The target is the twitching motility protein PilT from Nitrosomonadales.

Target sequence: MLGRVDPKNNMRVVLDTNVILSALLFANGNLAWLKKAWQAKSIRPVISNATKEDLFDSLNYPKFDLSIAEQDLLLEEFFPYCEIASISNWMPSHGIFSQVFLAVAHKAKVDALVSVEKDLLALRGSFIPSIFTVEELRKRLQEERLA

Starting minibinder: SRREAARRLGRRAQEVLLAAARRAGLSPEEAAEIRRDLRRLRRNFARRERRPDPEARRRNERLVAFYRLVIRLAENGGDPEYVLRRYRRLARRF

Backbone model:
Amino acid sequence: MLGRVDPKNNMRVVLDTNVILSALLFANGNLAWLKKAWQAKSIRPVISNATKEDLFDSLNYPKFDLSIAEQDLLLEEFFPYCEIASISNWMPSHGIFSQVFLAVAHKAKVDALVSVEKDLLALRGSFIPSIFTVEELRKRLQEERLA
Amino acid sequence: SRREAARRLGRRAQEVLLAAARRAGLSPEEAAEIRRDLRRLRRNFARRERRPDPEARRRNERLVAFYRLVIRLAENGGDPEYVLRRYRRLARRF
């Protein structure tokens, strides 16, 4: 009986938008494992309507030069693996959007918030749930496989 | 025309996939499979263009978007094996 490994108890994470974009748009080796992880259901990304809309807006930024069909194909590799969380009664303080990721992570009680943003990473040690860099998540998942 | 533009994109996608296959050390048999898949996709596109309905039109738009994404991944310095894995995962949808 492998009671430690249960598909219903896979690691739930909030990924900031730049982490998601990097995994979807750029095929470098540093982030290929992350997309594999959510597609293999080793992690479960958690999103809200606000973070979903931020991802849509970010994919539609003119510098990416992506058609709607291209955006849809990219999102099909992500959204089916996501859990939806509600933060309908929450508003960001001072209009700082990065606080939306903190609110989703806290309210949904995820296992980690994964970010490359300096301001979010500065909260390590004082925020619950834990805040990881992308590499820290990778190491955590490697440790779980060995266990 | 739309058909001609799709052919140009399909040829370019094939060029980048076969270049990725060479860099990743794939066998001639594996390269031939890529060529067969792309020939199938080209035939599917042409068939749908001859008898277009809303579903056929949607599938052909998605195929063109697939070609563009493959080209973009390869041209943005993508790891050859990652580009090939992405191709394999998506190609069966068209």

All structures and binding effects described here are computed predictions, and none has been measured.

Round 1 makes two mutations in the binder, R72N and R93L. Arg72, in helix 3, hydrogen-bonds to the backbone of the target's Phe64 and Asp65 and forms a salt bridge with its Glu70. Arg93, in helix 4, pairs with the target's Glu76. The double mutant is predicted to bind worse and has no reliable placement. Removing positive charges that face acidic residues is a plausible cause, though the two effects cannot be separated.

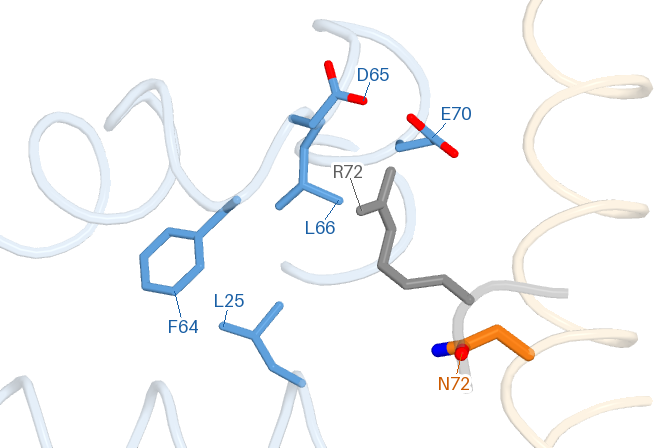
R72N beside the target's Phe64, Asp65 and Glu70, with the old side chain gray, the new one orange and target residues blue. These views use one predicted model apiece and draw its polar contacts as dashes; the text follows the consensus of the predictions, so the two can differ.

Round 2 tries G78E at a loop glycine that only grazes the target's Ala27. Predicted affinity is lower, and the docking becomes uncertain. The loop may need glycine's flexibility or small size.

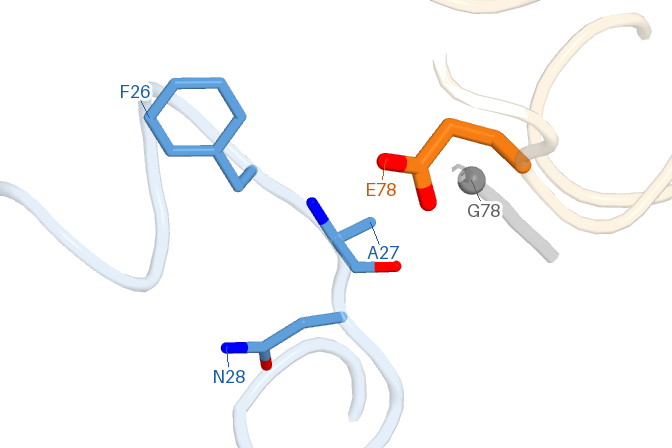
G78E near the target's Phe26, Ala27 and Asn28.

Round 3 is F94Y, at the binder's C-terminus, where Phe94 rests against the target's Leu73. The modelled interface deteriorates, leaving no dependable binding mode. Tyrosine adds only a hydroxyl, which may be poorly accommodated beside a hydrophobic leucine.

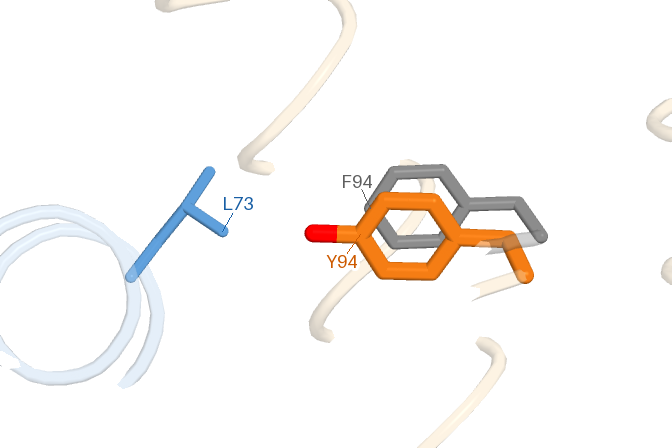
F94Y next to the target's Leu73.

In round 4, L73Q replaces the binder's own Leu73, a helix 3 residue that brushes the target's Leu25 and Ala27. This variant ranks better and becomes the incumbent. Gln73 keeps only a faint contact with Ala27. A polar side chain may suit this rim position, but no new interaction accounts for the gain.

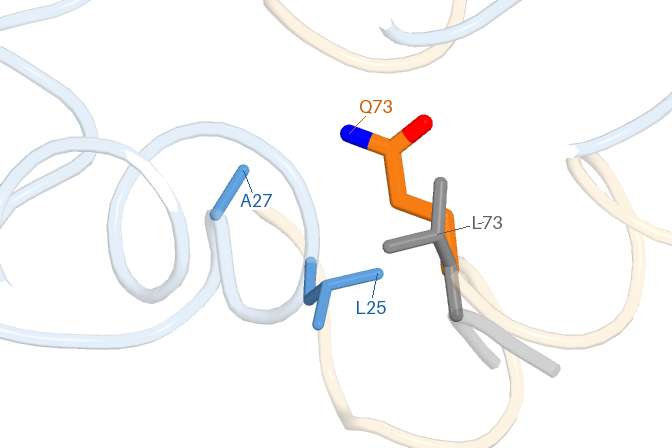
L73Q with the target's Leu25 and Ala27.

Round 5 applies G25R to a loop residue with no lasting target contact. Predicted affinity is essentially unchanged, and the incumbent stays. The arginine finds no partner either.

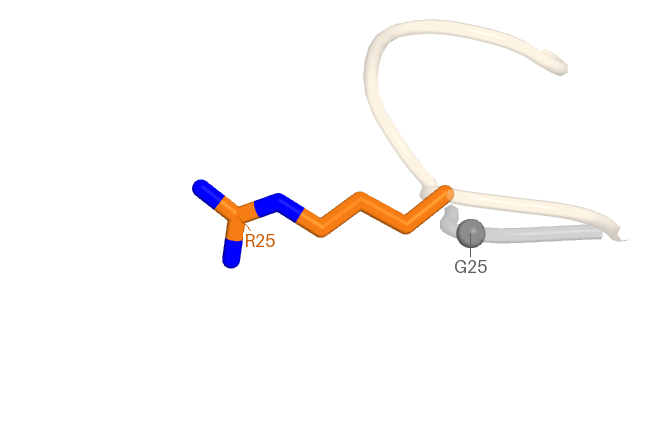
G25R, with no target residue close enough to draw.

Round 6 tests R39A in helix 2, where Arg39 does not engage the target. The variant ranks about level and is not kept. Ala39 is also out of contact, so this charge seems dispensable.

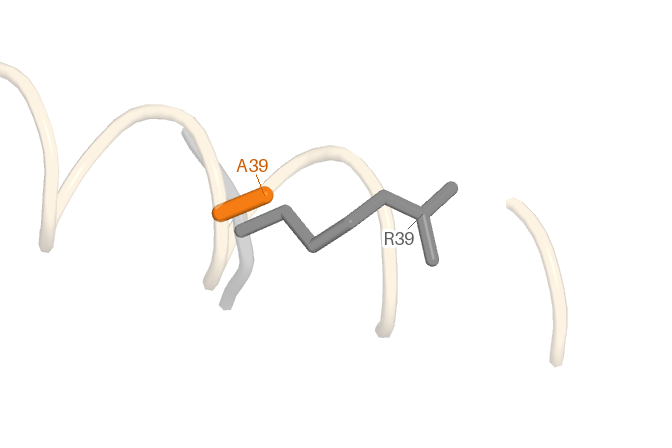
R39A, with no target residue in drawing range.

Round 7 brings F66Y to helix 3, where Phe66 lightly touches the target's Leu73. The modelled interface is about as good as before, so the incumbent stands. Tyr66 makes the same light contact. The target's Lys35 now packs against the binder's Arg86 instead of its Tyr82, and lies near the like charge of its Arg89.

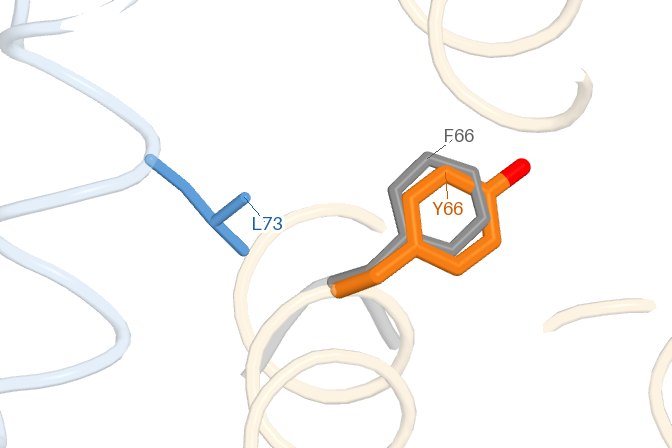
F66Y beside the target's Leu73.

Round 8 combines L69W and N76S, both in helix 3. Leu69 nestles against the target's Glu70, Leu73 and Leu74, while Asn76 has no regular partner. The result is expected to be a far weaker binder, and it cannot be placed with confidence. Tryptophan probably overfills the leucine's space, although the serine is not tested separately.

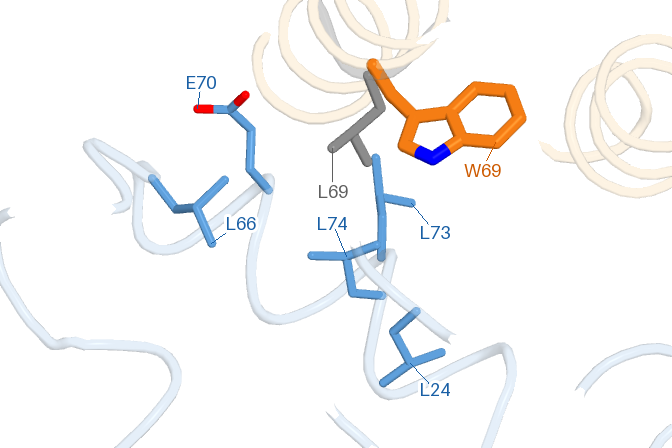
L69W laid onto the earlier design's pose, among the target's Glu70, Leu73 and Leu74.

Round 9 is A6G in helix 1, at an alanine that stays clear of the target. Predicted binding hardly moves, and the mutation is dropped. Glycine makes no contact either, and any cost to the helix does not show.

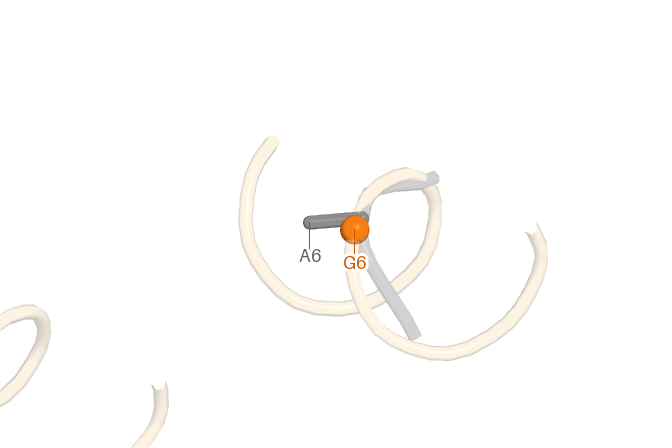
A6G, with no target residue near enough to show.

Round 10 introduces A65H in helix 3, where Ala65 sits against the target's Ala69 and Glu70. The modelled interface deteriorates sharply, and no convincing complex emerges. The two helices likely approach too closely here to admit a histidine ring.

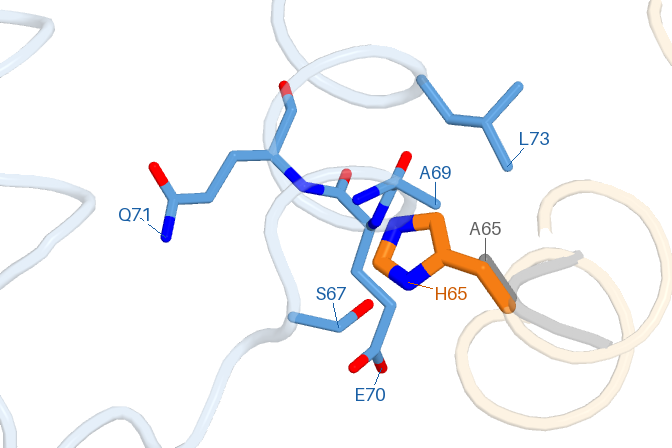
A65H laid onto the earlier design's pose, facing the target's Ala69 and Glu70.

Round 11 pairs L69I with F94Y. Leu69 contacts the target's Glu70, Leu73 and Leu74, and Phe94 leans on that same Leu73. The pair ranks far worse, with no trustworthy docking. Isoleucine's branching might disturb the fit, but F94Y already hurt the starting design and could be enough by itself.

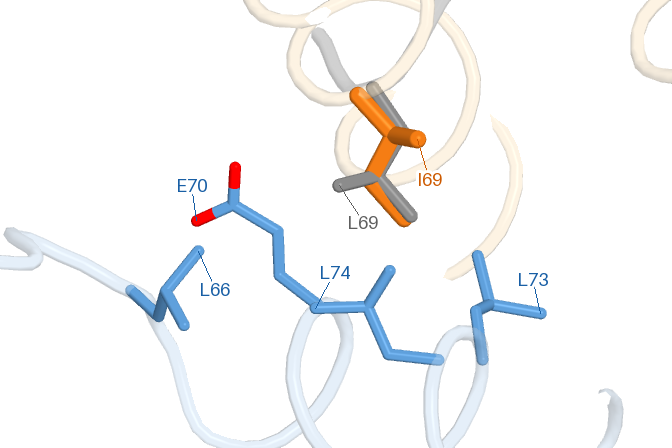
L69I with the target's Leu66, Glu70, Leu73 and Leu74.

Round 12 applies F94Y alone to the incumbent, again altering the ring that meets the target's Leu73. It is predicted to bind far worse, and the placement is once more unreliable. The hydroxyl thus appears unwelcome in both backgrounds, and round 11 cannot be taken as evidence against isoleucine.

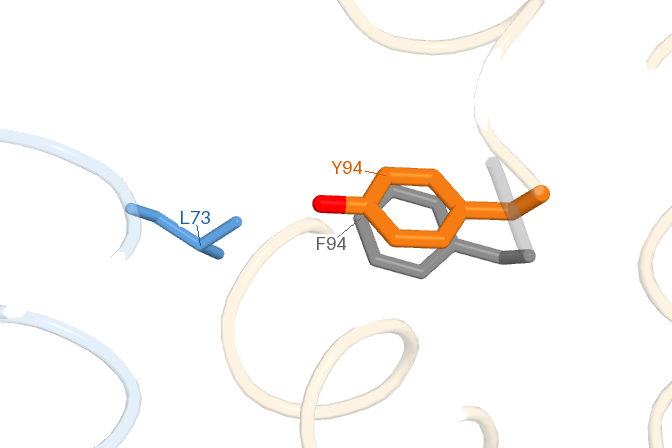
F94Y and the target's Leu73.

Round 13 makes R93K. In the incumbent, Arg93 only skims the target's Glu76. Predicted affinity is about the same, so arginine stays. Lys93 forms a salt bridge with Glu76, which suggests that either positive side chain can serve.

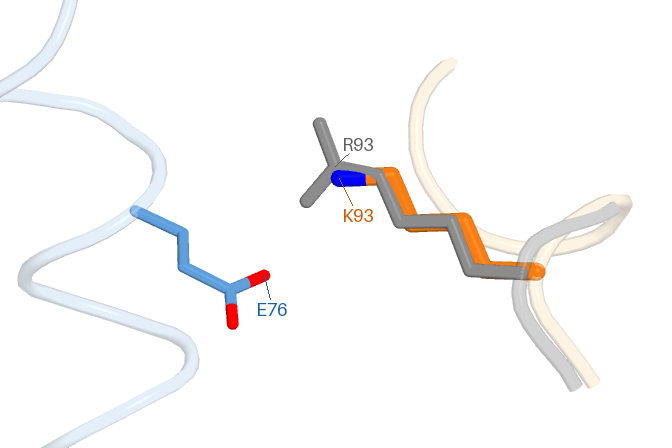
R93K opposite the target's Glu76.

Round 14 joins G77M and F94W. The loop residue Gly77 lies just within reach of the target's Asn28, and Phe94 contacts its Leu73. Predicted affinity is much lower, with no well-defined complex. A larger ring at 94 could be to blame, as could a side chain crowding the loop.

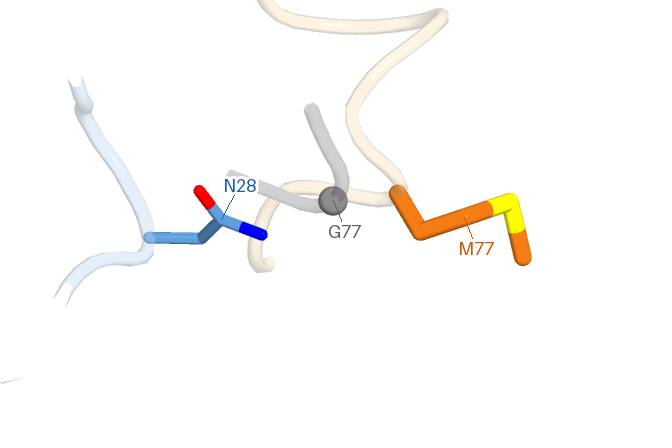
G77M near the target's Asn28.

Round 15 tries V64L and N76D, at helix 3 positions that both lack a persistent target contact. The variant ranks about even and is set aside. Leu64 still touches nothing on the target, while Asp76 makes a backbone hydrogen bond with its Asn28. The binder's Leu90 also packs against the target's Glu77, but these additions bring no net benefit.

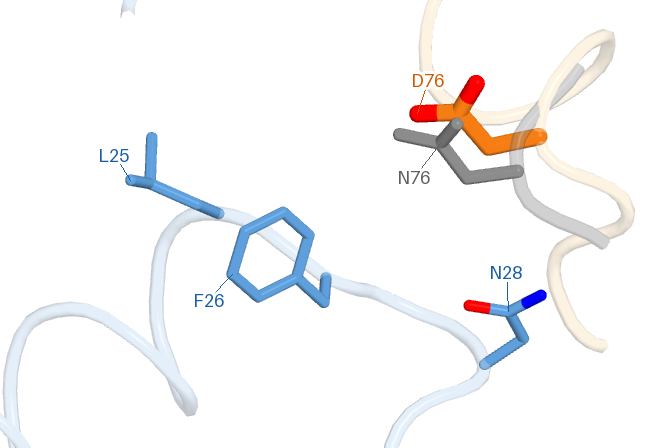
N76D with the target's Leu25, Phe26 and Asn28.

Round 16 combines F66L with N76D. Phe66 has only its glancing contact with the target's Leu73, and Asn76 has no steady one. This design is expected to be a much stronger binder and takes over as the incumbent. The new residues themselves do little, with Leu66 grazing the target's Leu73 and Asp76 its Asn28.

The larger changes are in helix 4. Tyr82 gains a hydrogen bond to the backbone of the target's Leu24, and Leu90 packs against its Glu77. Arg85 leaves the like charge of the target's Lys36 and hydrogen-bonds to its Gln39. In helix 3, Arg68 loses contact with the target's Glu70. The smaller residue at 66 may let the helices settle differently, but F66L is never tested alone, so the credit belongs to the pair.

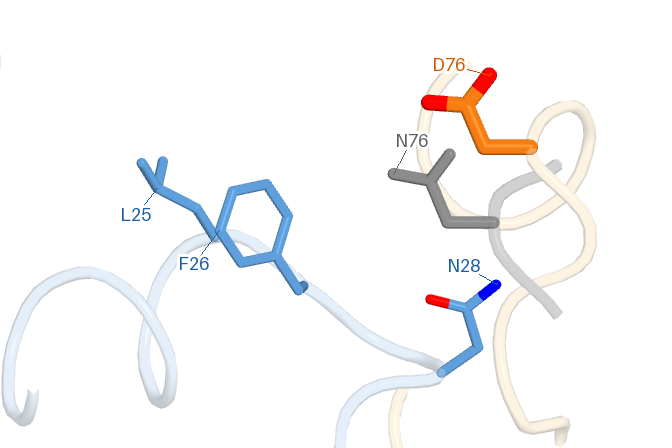
N76D near the target's Leu25, Phe26 and Asn28.

Round 17 places L18E in helix 1, where Leu18 has no stable target contact. The ranking barely shifts, and the incumbent remains. Glu18 is likewise out of contact. Elsewhere, Arg68 regains the target's Glu70 while Arg89 loses its hydrogen bond to the target's Gln39.

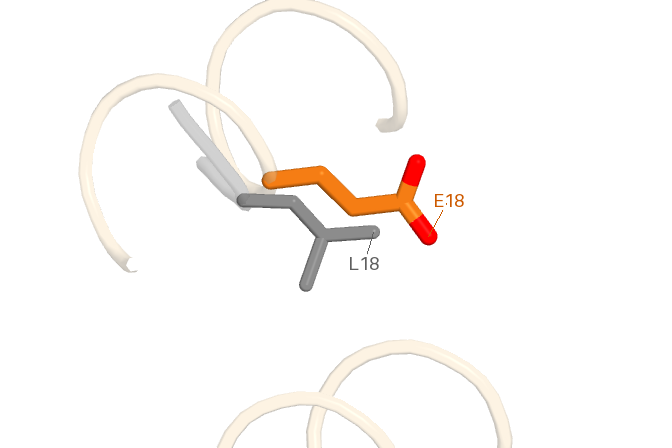
L18E, with no target residue close enough to appear.

Round 18 is Y82E in helix 4. Tyr82 lies against the target's Ala27, Ala32 and Lys35, and hydrogen-bonds to Lys35 and the backbone of Ala23 and Leu24. The modelled interface improves, making this the new incumbent. Glu82 keeps the Ala32 contact and forms a salt bridge with the target's Lys36. The binder's Arg68 returns to the target's Glu70, while its Asp79 loses a backbone hydrogen bond to Ala27. A negative charge probably suits this lysine-bearing patch, especially with so many binder arginines nearby.

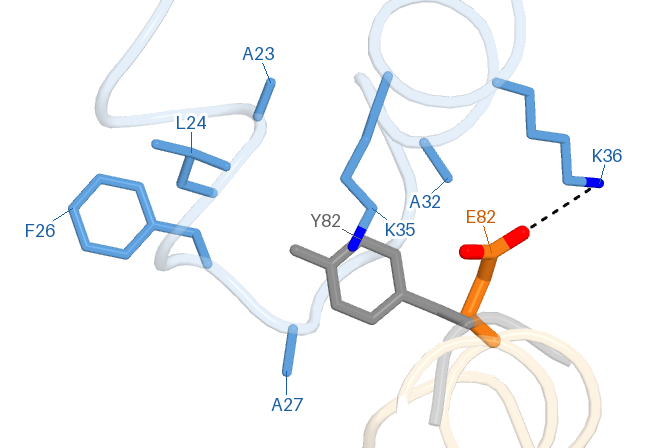
Y82E among the target's Leu24, Ala27, Ala32, Lys35 and Lys36.

The best design overall carries F66L, L73Q, N76D and Y82E. It ranks far better than the start, and its interface is predicted with confidence.

Final sequence: SRREAARRLGRRAQEVLLAAARRAGLSPEEAAEIRRDLRRLRRNFARRERRPDPEARRRNERLVALYRLVIRQAEDGGDPEEVLRRYRRLARRF

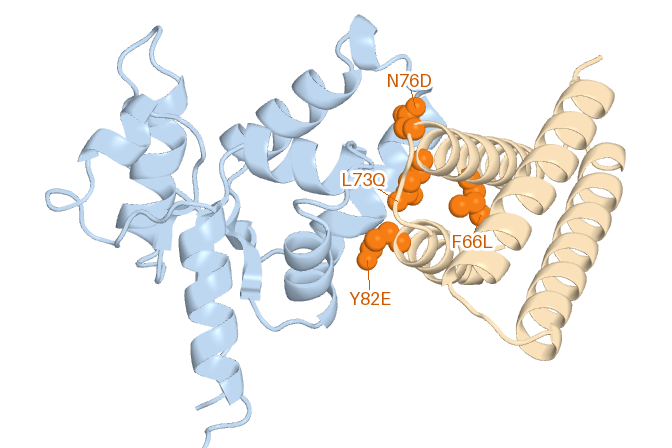
The whole final complex, with the target pale blue, the binder pale orange and side chains that differ from the start as orange spheres.

The predictions favor a binder that fits compact nonpolar side chains against the target's helix from Ala69 to Leu74. That means alanine at binder position 65 and leucine at 69, with Leu90 reaching the target's Leu73 and Glu77. Phenylalanine is preferred at 94, even though it is not among the final model's steady contacts.

Around this core, the models favor complementary charge. The binder's Arg72 meets the target's Glu70 and nearby backbone, Arg62 and a positive residue at 93 meet its Glu76, and Arg86 meets its Glu77. The binder's Arg85 and Arg89 hydrogen-bond to the target's Gln39, and glutamate at 82 answers its Lys36. At the rim, the favored binder residues are Gln73 and the pair Leu66 and Asp76.

The predictions argue against histidine at 65, glutamate at 78, tyrosine at 94, and removing Arg72 and Arg93 together. Tryptophan at 69 or 94 and methionine at 77 are suspect, though each appears only alongside another mutation. The changes tried away from the interface, at 6, 18, 25 and 39, make little predicted difference.